User: The target is Altered inheritance of mitochondria protein 41 from Geoglossaceae.

Target sequence: MLTPWFNAMRAKDTNRLSVLRSILTEVTNLSKTKSPINKDIQLLALLRKRTAAAKTAADEFKTHQRPDLADKEELQGKILEEYLGQVEVVSEAEIRKAVEDVVERLRSGGEKVDIGAVLENLLGERGELGAKPVDRGDVARVVKEIVHKRE

Starting minibinder: MDDDDFDELMDLLQEAIELMKRPGSRNELLFFFLRELVIELAKRPGSSKDFKKALKKVMKKVAKDEDGEDLARRLADILDEVEEPFKKKKKKK

Predicted complex (target, then binder):
Amino acid sequence: MLTPWFNAMRAKDTNRLSVLRSILTEVTNLSKTKSPINKDIQLLALLRKRTAAAKTAADEFKTHQRPDLADKEELQGKILEEYLGQVEVVSEAEIRKAVEDVVERLRSGGEKVDIGAVLENLLGERGELGAKPVDRGDVARVVKEIVHKRE
Amino acid sequence: MDDDDFDELMDLLQEAIELMKRPGSRNELLFFFLRELVIELAKRPGSSKDFKKALKKVMKKVAKDEDGEDLARRLADILDEVEEPFKKKKKKK
Repeated sequence: MLTPWFNAMRAKDTNRLSVLRSILTEVTNLSKTKSPINKDIQLLALLRKRTAAAKTAADEFKTHQRPDLADKEELQGKILEEYLGQVEVVSEAEIRKAVEDVVERLRSGGEKVDIGAVLENLLGERGELGAKPVDRGDVARVVKEIVHKRE
Repeated sequence: MDDDDFDELMDLLQEAIELMKRPGSRNELLFFFLRELVIELAKRPGSSKDFKKALKKVMKKVAKDEDGEDLARRLADILDEVEEPFKKKKKKK
């Protein structure tokens, strides 16, 4: 009884270590390039990409009648989903508020309000959203929506 | 886990710590994964003692930098949690 449970726990721990190694390896390798992961917005994007890739790989293995390999990919994906579930991702409501605040600040200062200027103020060096775990696609979508409505 | 795997993981840990020390960086999500790696390495029988010794050396270097004192304190907190596994084992499933 304890032996099967103990072996299942050890297998899960080994797969967790593999996932953590893979994430940190990619982060540290990218830090040596022109496109480093320095901020939570970038790391969140990486995690979501890897989670989607694991799901796609599992489906492919199932289609090719390899449930043994599909199970391995599903375990990797579940570990990534567990970690993502512990991340407090910035809500759409918070994104909208930040976008509206930037737009109002730019307009009050007499500056041009366009998609590029708003994105730079949100995600650039001084931008408050870029340092948070926020979905970059959601930010871009909300910025486009709000800027286009004012045109 | 063999000696080469352990050394590679310690190198990754050190590189991640150096990334978190860079000015203007706010890497709470990276710290989350670094914390998870520390926990997983501290769980392993046979290597936990060597891991804790190596990590304490890294923490000393980090604490010498003014920007690294908070990170070193946060890492020490994690080590204190894992060094009391008997008191905390009820969380295990």

Reply: All structures and effects described here are computed predictions, with no binding measurements behind them.

User: What happens to affinity for the target when A16G, E28D, L30I and L41D are introduced into the binder?

Reply: Predicted affinity falls sharply. In binder helix 2, I30 still meets target V27 but loses target L43. D28 keeps its backbone hydrogen bond to target D40, but their negative charges now sit close together and probably repel. G16 loses a faint helix 1 contact, and position 41 still only grazes target L17. The starting design remains the parent sequence.

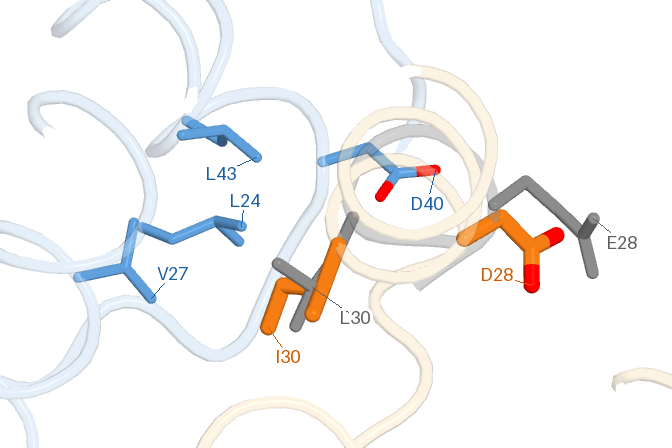
L30I and E28D near target V27, D40 and L43, with old side chains gray, new ones orange and target residues blue. Dashes in these pictures mark polar contacts in a single prediction; some don't hold up in repeat predictions, and the text doesn't count them.

User: Are R22H, L29H, F32L and F33M likely to strengthen binding?

Reply: No, they are predicted to be about neutral, so the parent sequence stays. In helix 2, M33 covers the same target residues as phenylalanine: L20, I23, L43, L47 and Y83. H29 gives up target D40, L43, L44 and L47 but hydrogen-bonds to the target's Q86 backbone, while H22 and L32 make no lasting contact. New hydrogen bonds, including one from binder E36 to target Y83, may offset the losses.

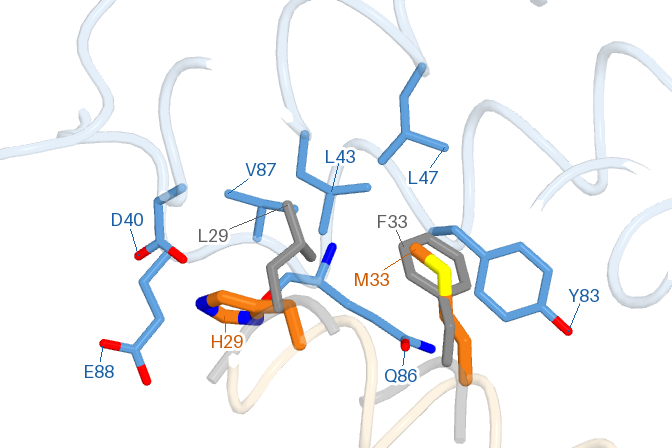
F33M and L29H beside target L43, L47, Y83 and Q86.

User: Could you estimate whether F32P, K64V, L79I and K90A strengthen, weaken or preserve binding?

Reply: They weaken it greatly, by this estimate, and no reliable complex emerges. Binder F32 rests against target Y83 and Q86, and proline there may disrupt helix 2. The other three positions have no stable target contacts in the parent sequence, though they could affect the fold.

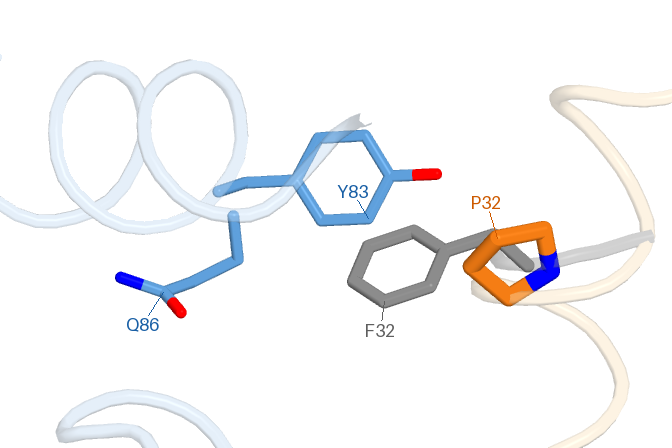
F32P with target Y83 and Q86.

User: What happens to affinity with S25T, E28I, F32Y and E36M?

Reply: Modelled affinity drops steeply, and the binder's placement becomes uncertain. In the parent sequence, helix 2 residues E28, F32 and E36 together engage target L20, D40, Y83 and Q86, while loop residue S25 brushes target N38. Without dependable new contacts, the cause stays unclear.

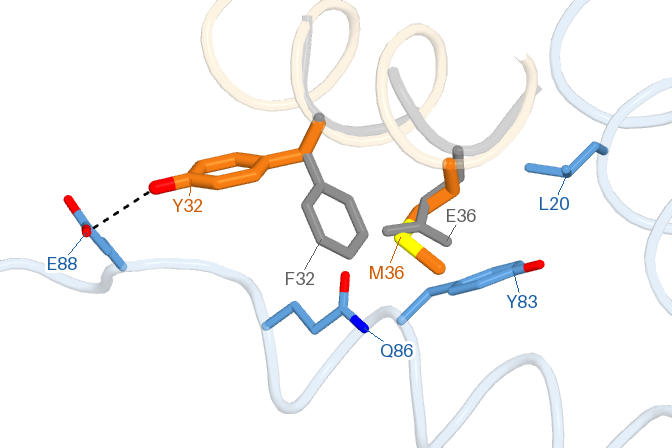
E36M and F32Y near target L20, Y83 and Q86.

User: Are L12M, L19A, F32L and K43I likely to strengthen binding?

Reply: No, much weaker binding is predicted. In helix 1, alanine seems too short to replace L19 against target V27, T28 and S31, and M12 trades target T25 for L24. In helix 2, L32 loses target Y83, though I43 gains target R10. The lost packing plausibly outweighs the gains.

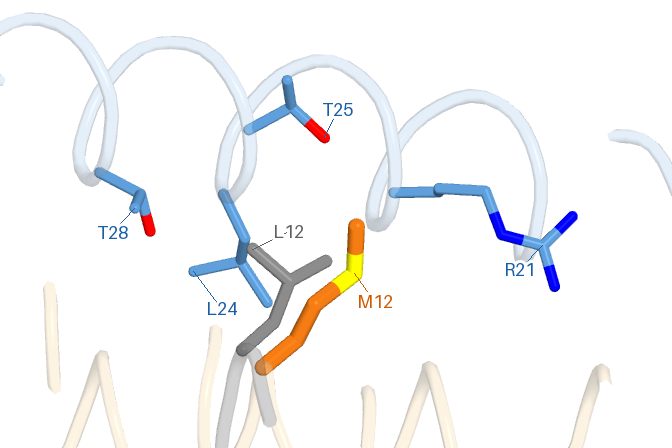
L12M among target R21, L24 and T25.

User: What is your best estimate for L12P, F32M and K93Y: stronger, weaker or preserved binding?

Reply: Far weaker, by this prediction. Binder L12 lies against target R21 and T25, whereas proline only skims that target helix and may distort binder helix 1. M32 retains just a light touch on target Y83 and Q86, and position 93, at the tail, still has no lasting contact.

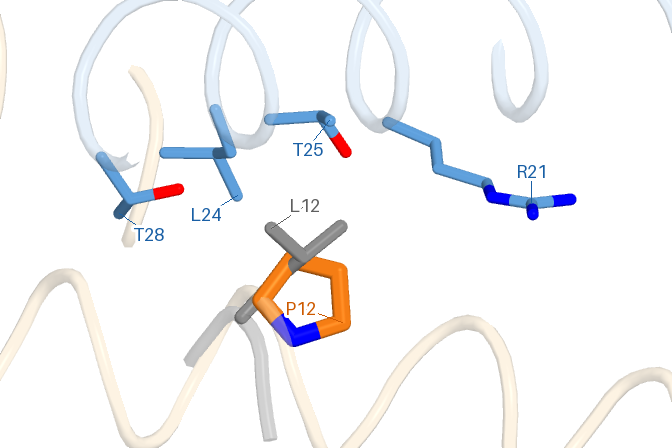
L12P facing target R21, L24, T25 and T28.

User: What happens to affinity when L12R, F32L and L37E are introduced?

Reply: Computed affinity falls a long way, with no trustworthy bound arrangement. Two interface leucines become charged. Arginine at binder position 12 might repel target R21, and glutamate at 37, in helix 2, would presumably be costly to bury against the leucine's partners, target L20 and L24.

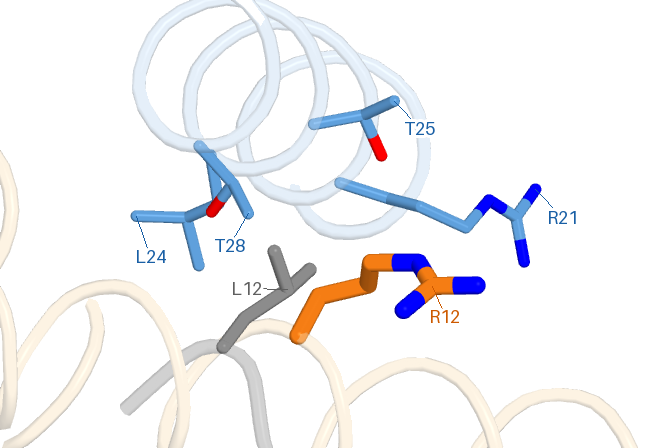
L12R beside target R21, L24 and T25.

User: Are L30F, F33Y and R44S likely to strengthen binding?

Reply: No, they are expected to weaken it severely. Yet F30 adds target L24, and Y33 keeps its packing while hydrogen-bonding to the target's Y83 backbone. Loop residue S44 nearly loses target L17, and hydrogen bonds to target T28 and N38 disappear elsewhere. The larger rings may crowd the interface, but the contacts don't clearly explain so large a drop.

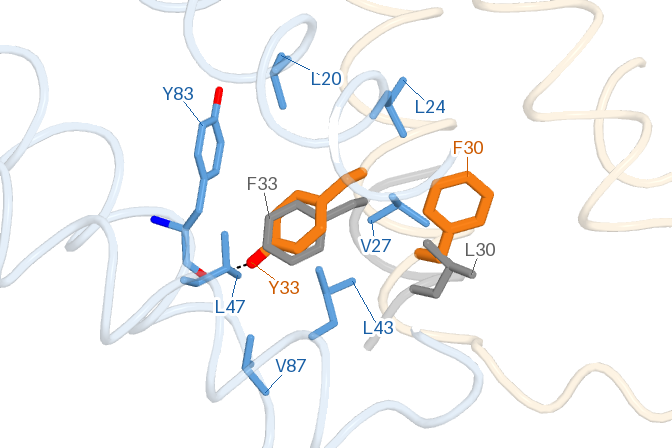
F33Y and L30F among target L24, V27, L43 and Y83.

User: Would you estimate that E8Q, R26K and L29F strengthen, weaken or preserve binding?

Reply: They weaken it, by this estimate. In helix 1, Q8 replaces a salt bridge to target R21 with a hydrogen bond, and loop residue K26 loses target A131. F29 keeps the leucine's contacts, but neighboring L30 loses target L43. Any of these could contribute.

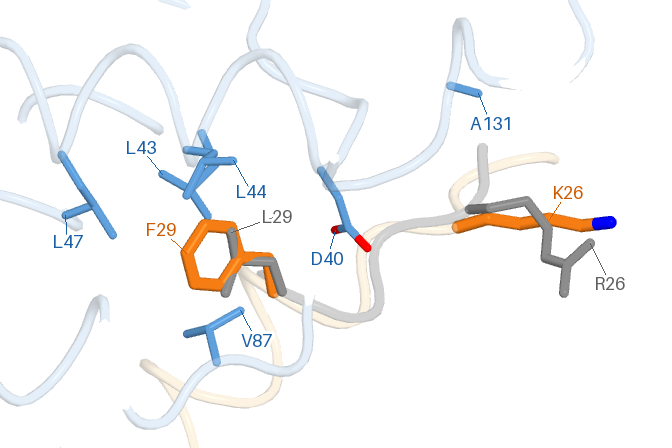
L29F and R26K with target D40, L43, V87 and A131.

User: What happens to affinity with M1S, F32I, E40Q and R44M?

Reply: Predicted affinity falls. In helix 2, Q40 removes a negative charge near target D13, which should help, but I32 exchanges target Y83 for V87. Loop residues S1 and M44 both draw back from target L17, and binder L29 loses target L47. Poorer packing may outweigh both the charge relief and a new salt bridge from binder D2 to target R10.

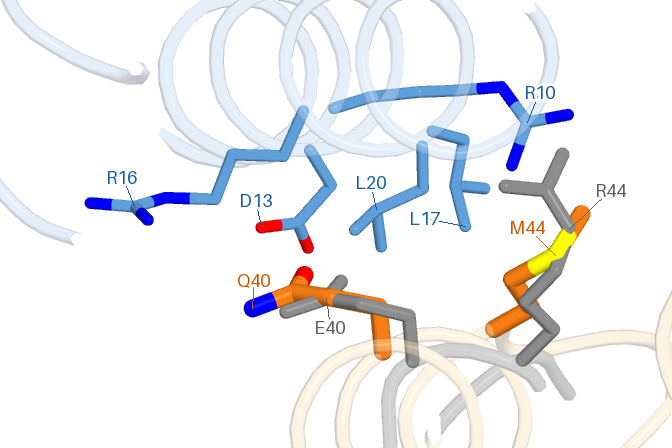
E40Q and R44M near target R10, D13, R16 and L17.

User: Are L9N, L19Y and K43R likely to strengthen binding?

Reply: Yes, stronger binding is predicted. In helix 1, Y19 gives up target T28 but keeps V27 and S31 and hydrogen-bonds to the target's I37 backbone. Tyrosine may suit this spot by combining a broad ring with a polar tip. N9 swaps packing against target L17 and R21 for a hydrogen bond to R21, while R43 has no stable contact. None is tested alone, and all three enter the parent sequence.

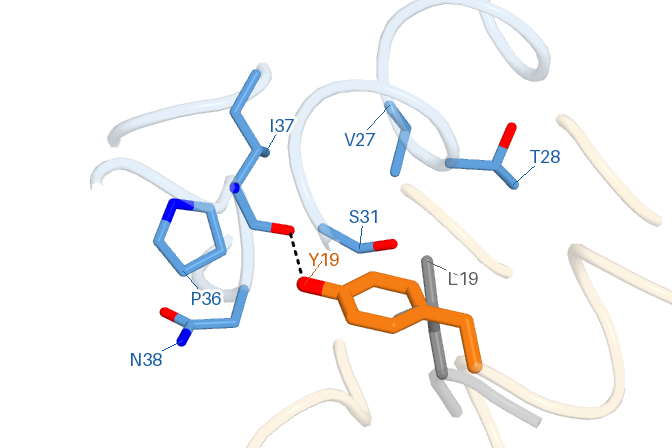
L19Y beside target V27, S31 and I37.

User: What happens to affinity when R26Y, L30W, F32A and R44F go into this new parent sequence?

Reply: Modelled affinity plunges, and the binder has no convincing placement. Tryptophan may be too bulky for the space L30 fills against target V27 and L43, while alanine removes the ring that meets target Y83 and Q86. The effects of the two loop mutations cannot be separated out.

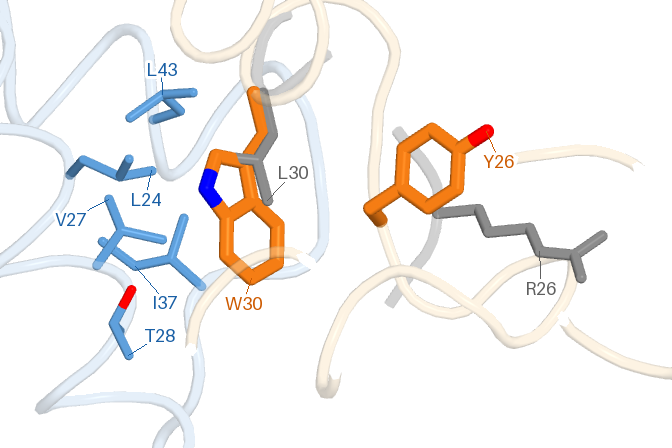
L30W and R26Y near target V27, I37 and L43.

User: Could you estimate whether E8S, G24Q, F32N and L34F strengthen, weaken or preserve binding?

Reply: They weaken it greatly, by this estimate. S8 loses the salt bridge to target R21, N32 lets go of target Y83 and Q86, and loop residue Q24 no longer brushes target N38. Binder E15 also loses its salt bridge to target K32. In helix 2, F34 settles against target L24, apparently too little compensation.

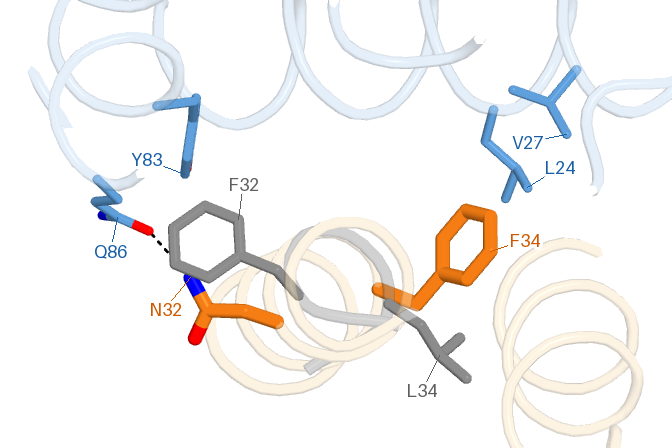
F32N and L34F with target L24, Y83 and Q86.

User: Are E8T, L12H and L37R likely to strengthen binding?

Reply: No, the prediction is far weaker binding, without a dependable complex. In the parent sequence, L12 and L37 both cover target L24, and polar or charged replacements probably suit that greasy surface poorly. Threonine also cannot reproduce the charge pairing of binder E8 with target R21.

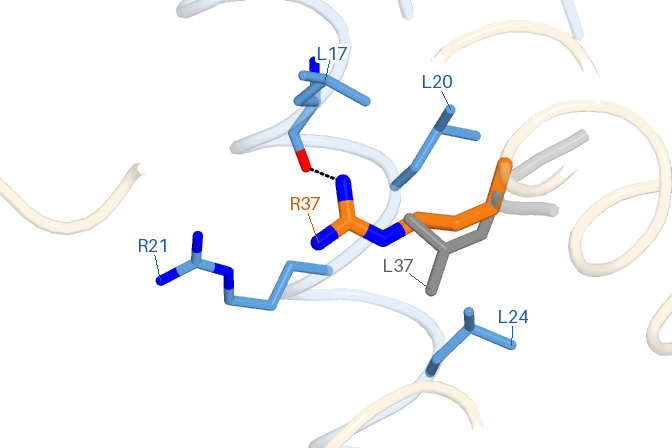
L37R facing target L20, R21 and L24.

User: What happens to affinity with E15T, N27Q, L30V and E36P?

Reply: Expected affinity falls sharply, and the new contacts cannot be read reliably. Proline may break helix 2 where E36 meets target L20 and Y83. T15 removes the charge that pairs with target K32, V30 shortens a nonpolar contact residue, and Q27 alters the loop beside target D40, so the cause may be shared.

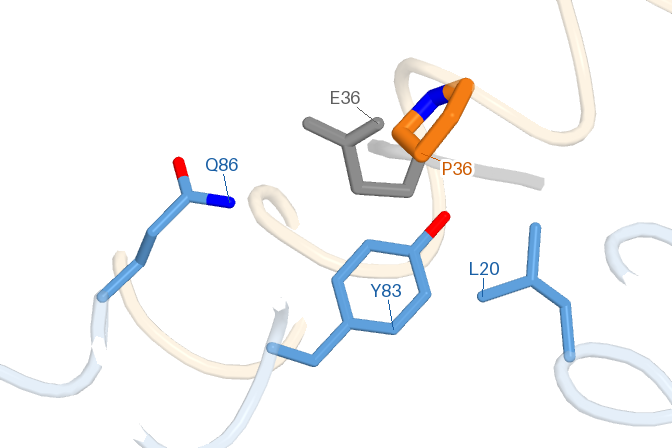
E36P near target L20, Y83 and Q86.

User: What is your best estimate for D2R, N27I, F33M and E40L: stronger, weaker or preserved binding?

Reply: Stronger, by this prediction. In the binder's loop, N27 rests only on target D40, whereas I27 lies along target I37, N38, K39 and D40. L40 sacrifices a salt bridge to target R16 but removes the like charge near target D13, and packs against both of them and target L17. M33 preserves the phenylalanine's contacts, binder E36 gains a hydrogen bond to target Y83, and R2 has no lasting contact. Broader loop packing and less repulsion are plausible reasons, though neither is isolated. All four mutations join the parent sequence.

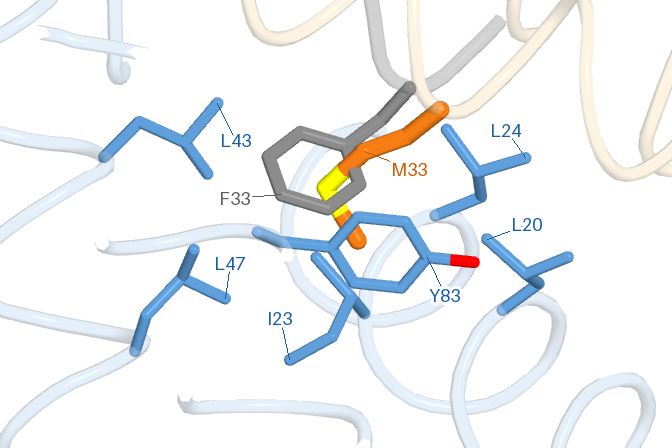
F33M among target L20, I23, L47 and Y83.

User: What happens to affinity when L12N, Y19V and L40H are introduced into that parent sequence?

Reply: Predicted affinity drops heavily. N12 loses target L24 and only grazes R21 and T25. V19 keeps target V27 but loses target S31 and the hydrogen bond to I37, and H40 retains only target L17. Thinner packing from both helices probably explains why this round fares poorly.

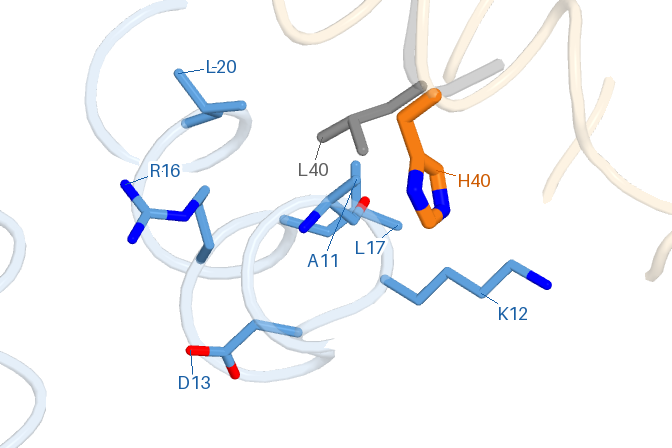
L40H beside target D13, R16 and L17.

User: Are E15T, Y19L, L29I and D50R likely to strengthen binding?

Reply: No, they are predicted to weaken it greatly. T15 loses the salt bridge to target K32, and L19 makes only glancing contacts, without tyrosine's hydrogen bond. I29 gains target D40 but loses Y83 and Q86, while binder L30 comes away from target V27 and L43, suggesting a shift in helix 2. R50, in helix 3, has no stable contact. The parent sequence is kept.

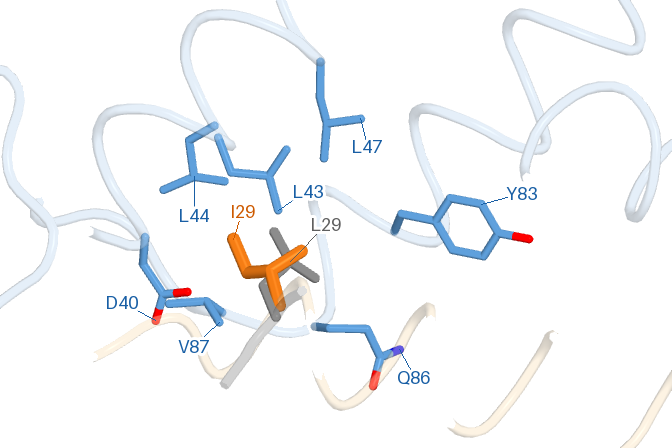
L29I among target D40, L43, Y83 and Q86.

User: Which design comes out best overall?

Reply: The design from round 16 has the best predicted binding, with a confidently modelled interface. It carries D2R, L9N, L19Y, N27I, F33M, E40L and K43R.

Final sequence: MRDDDFDENMDLLQEAIEYMKRPGSRIELLFFMLRELVILLARRPGSSKDFKKALKKVMKKVAKDEDGEDLARRLADILDEVEEPFKKKKKKK

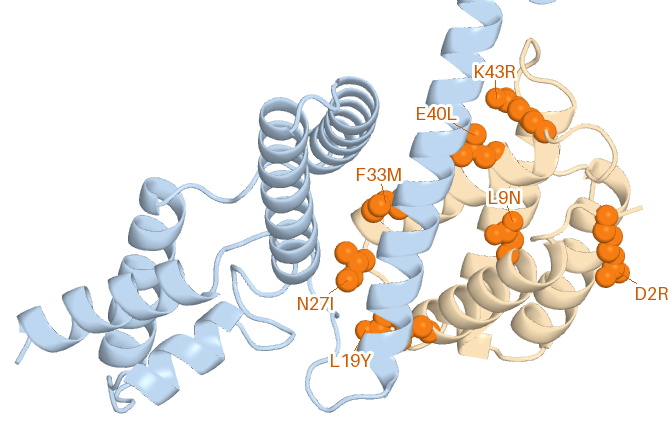
The final complex, with the target pale blue, the binder pale orange and side chains that differ from the start as orange spheres.

User: What does this target want from a binder?

Reply: The predictions favor a nonpolar core of moderately sized side chains. Binder L12, L30 and L37 surround target L24, L29 covers target L43, L44 and V87, and methionine or phenylalanine at 33 meets target L20, I23, L47 and Y83. Binder F32 and E36 also engage target Y83, although leucine at 32 is tolerated in one combination.

Around that core, they favor tyrosine at 19 to reach the target's I37 backbone, isoleucine at 27 along the same target loop, and leucine at 40 near target D13. Polar partners complete the edge: binder E8 and N9 for target R21, and binder E15 for target K32.

They disfavor proline in the interface helices, polar or charged residues at 12 and 37, small residues at 19, large rings at 30, and loss of the acids at 8 and 15. Because every round combines mutations, each of these preferences is an inference.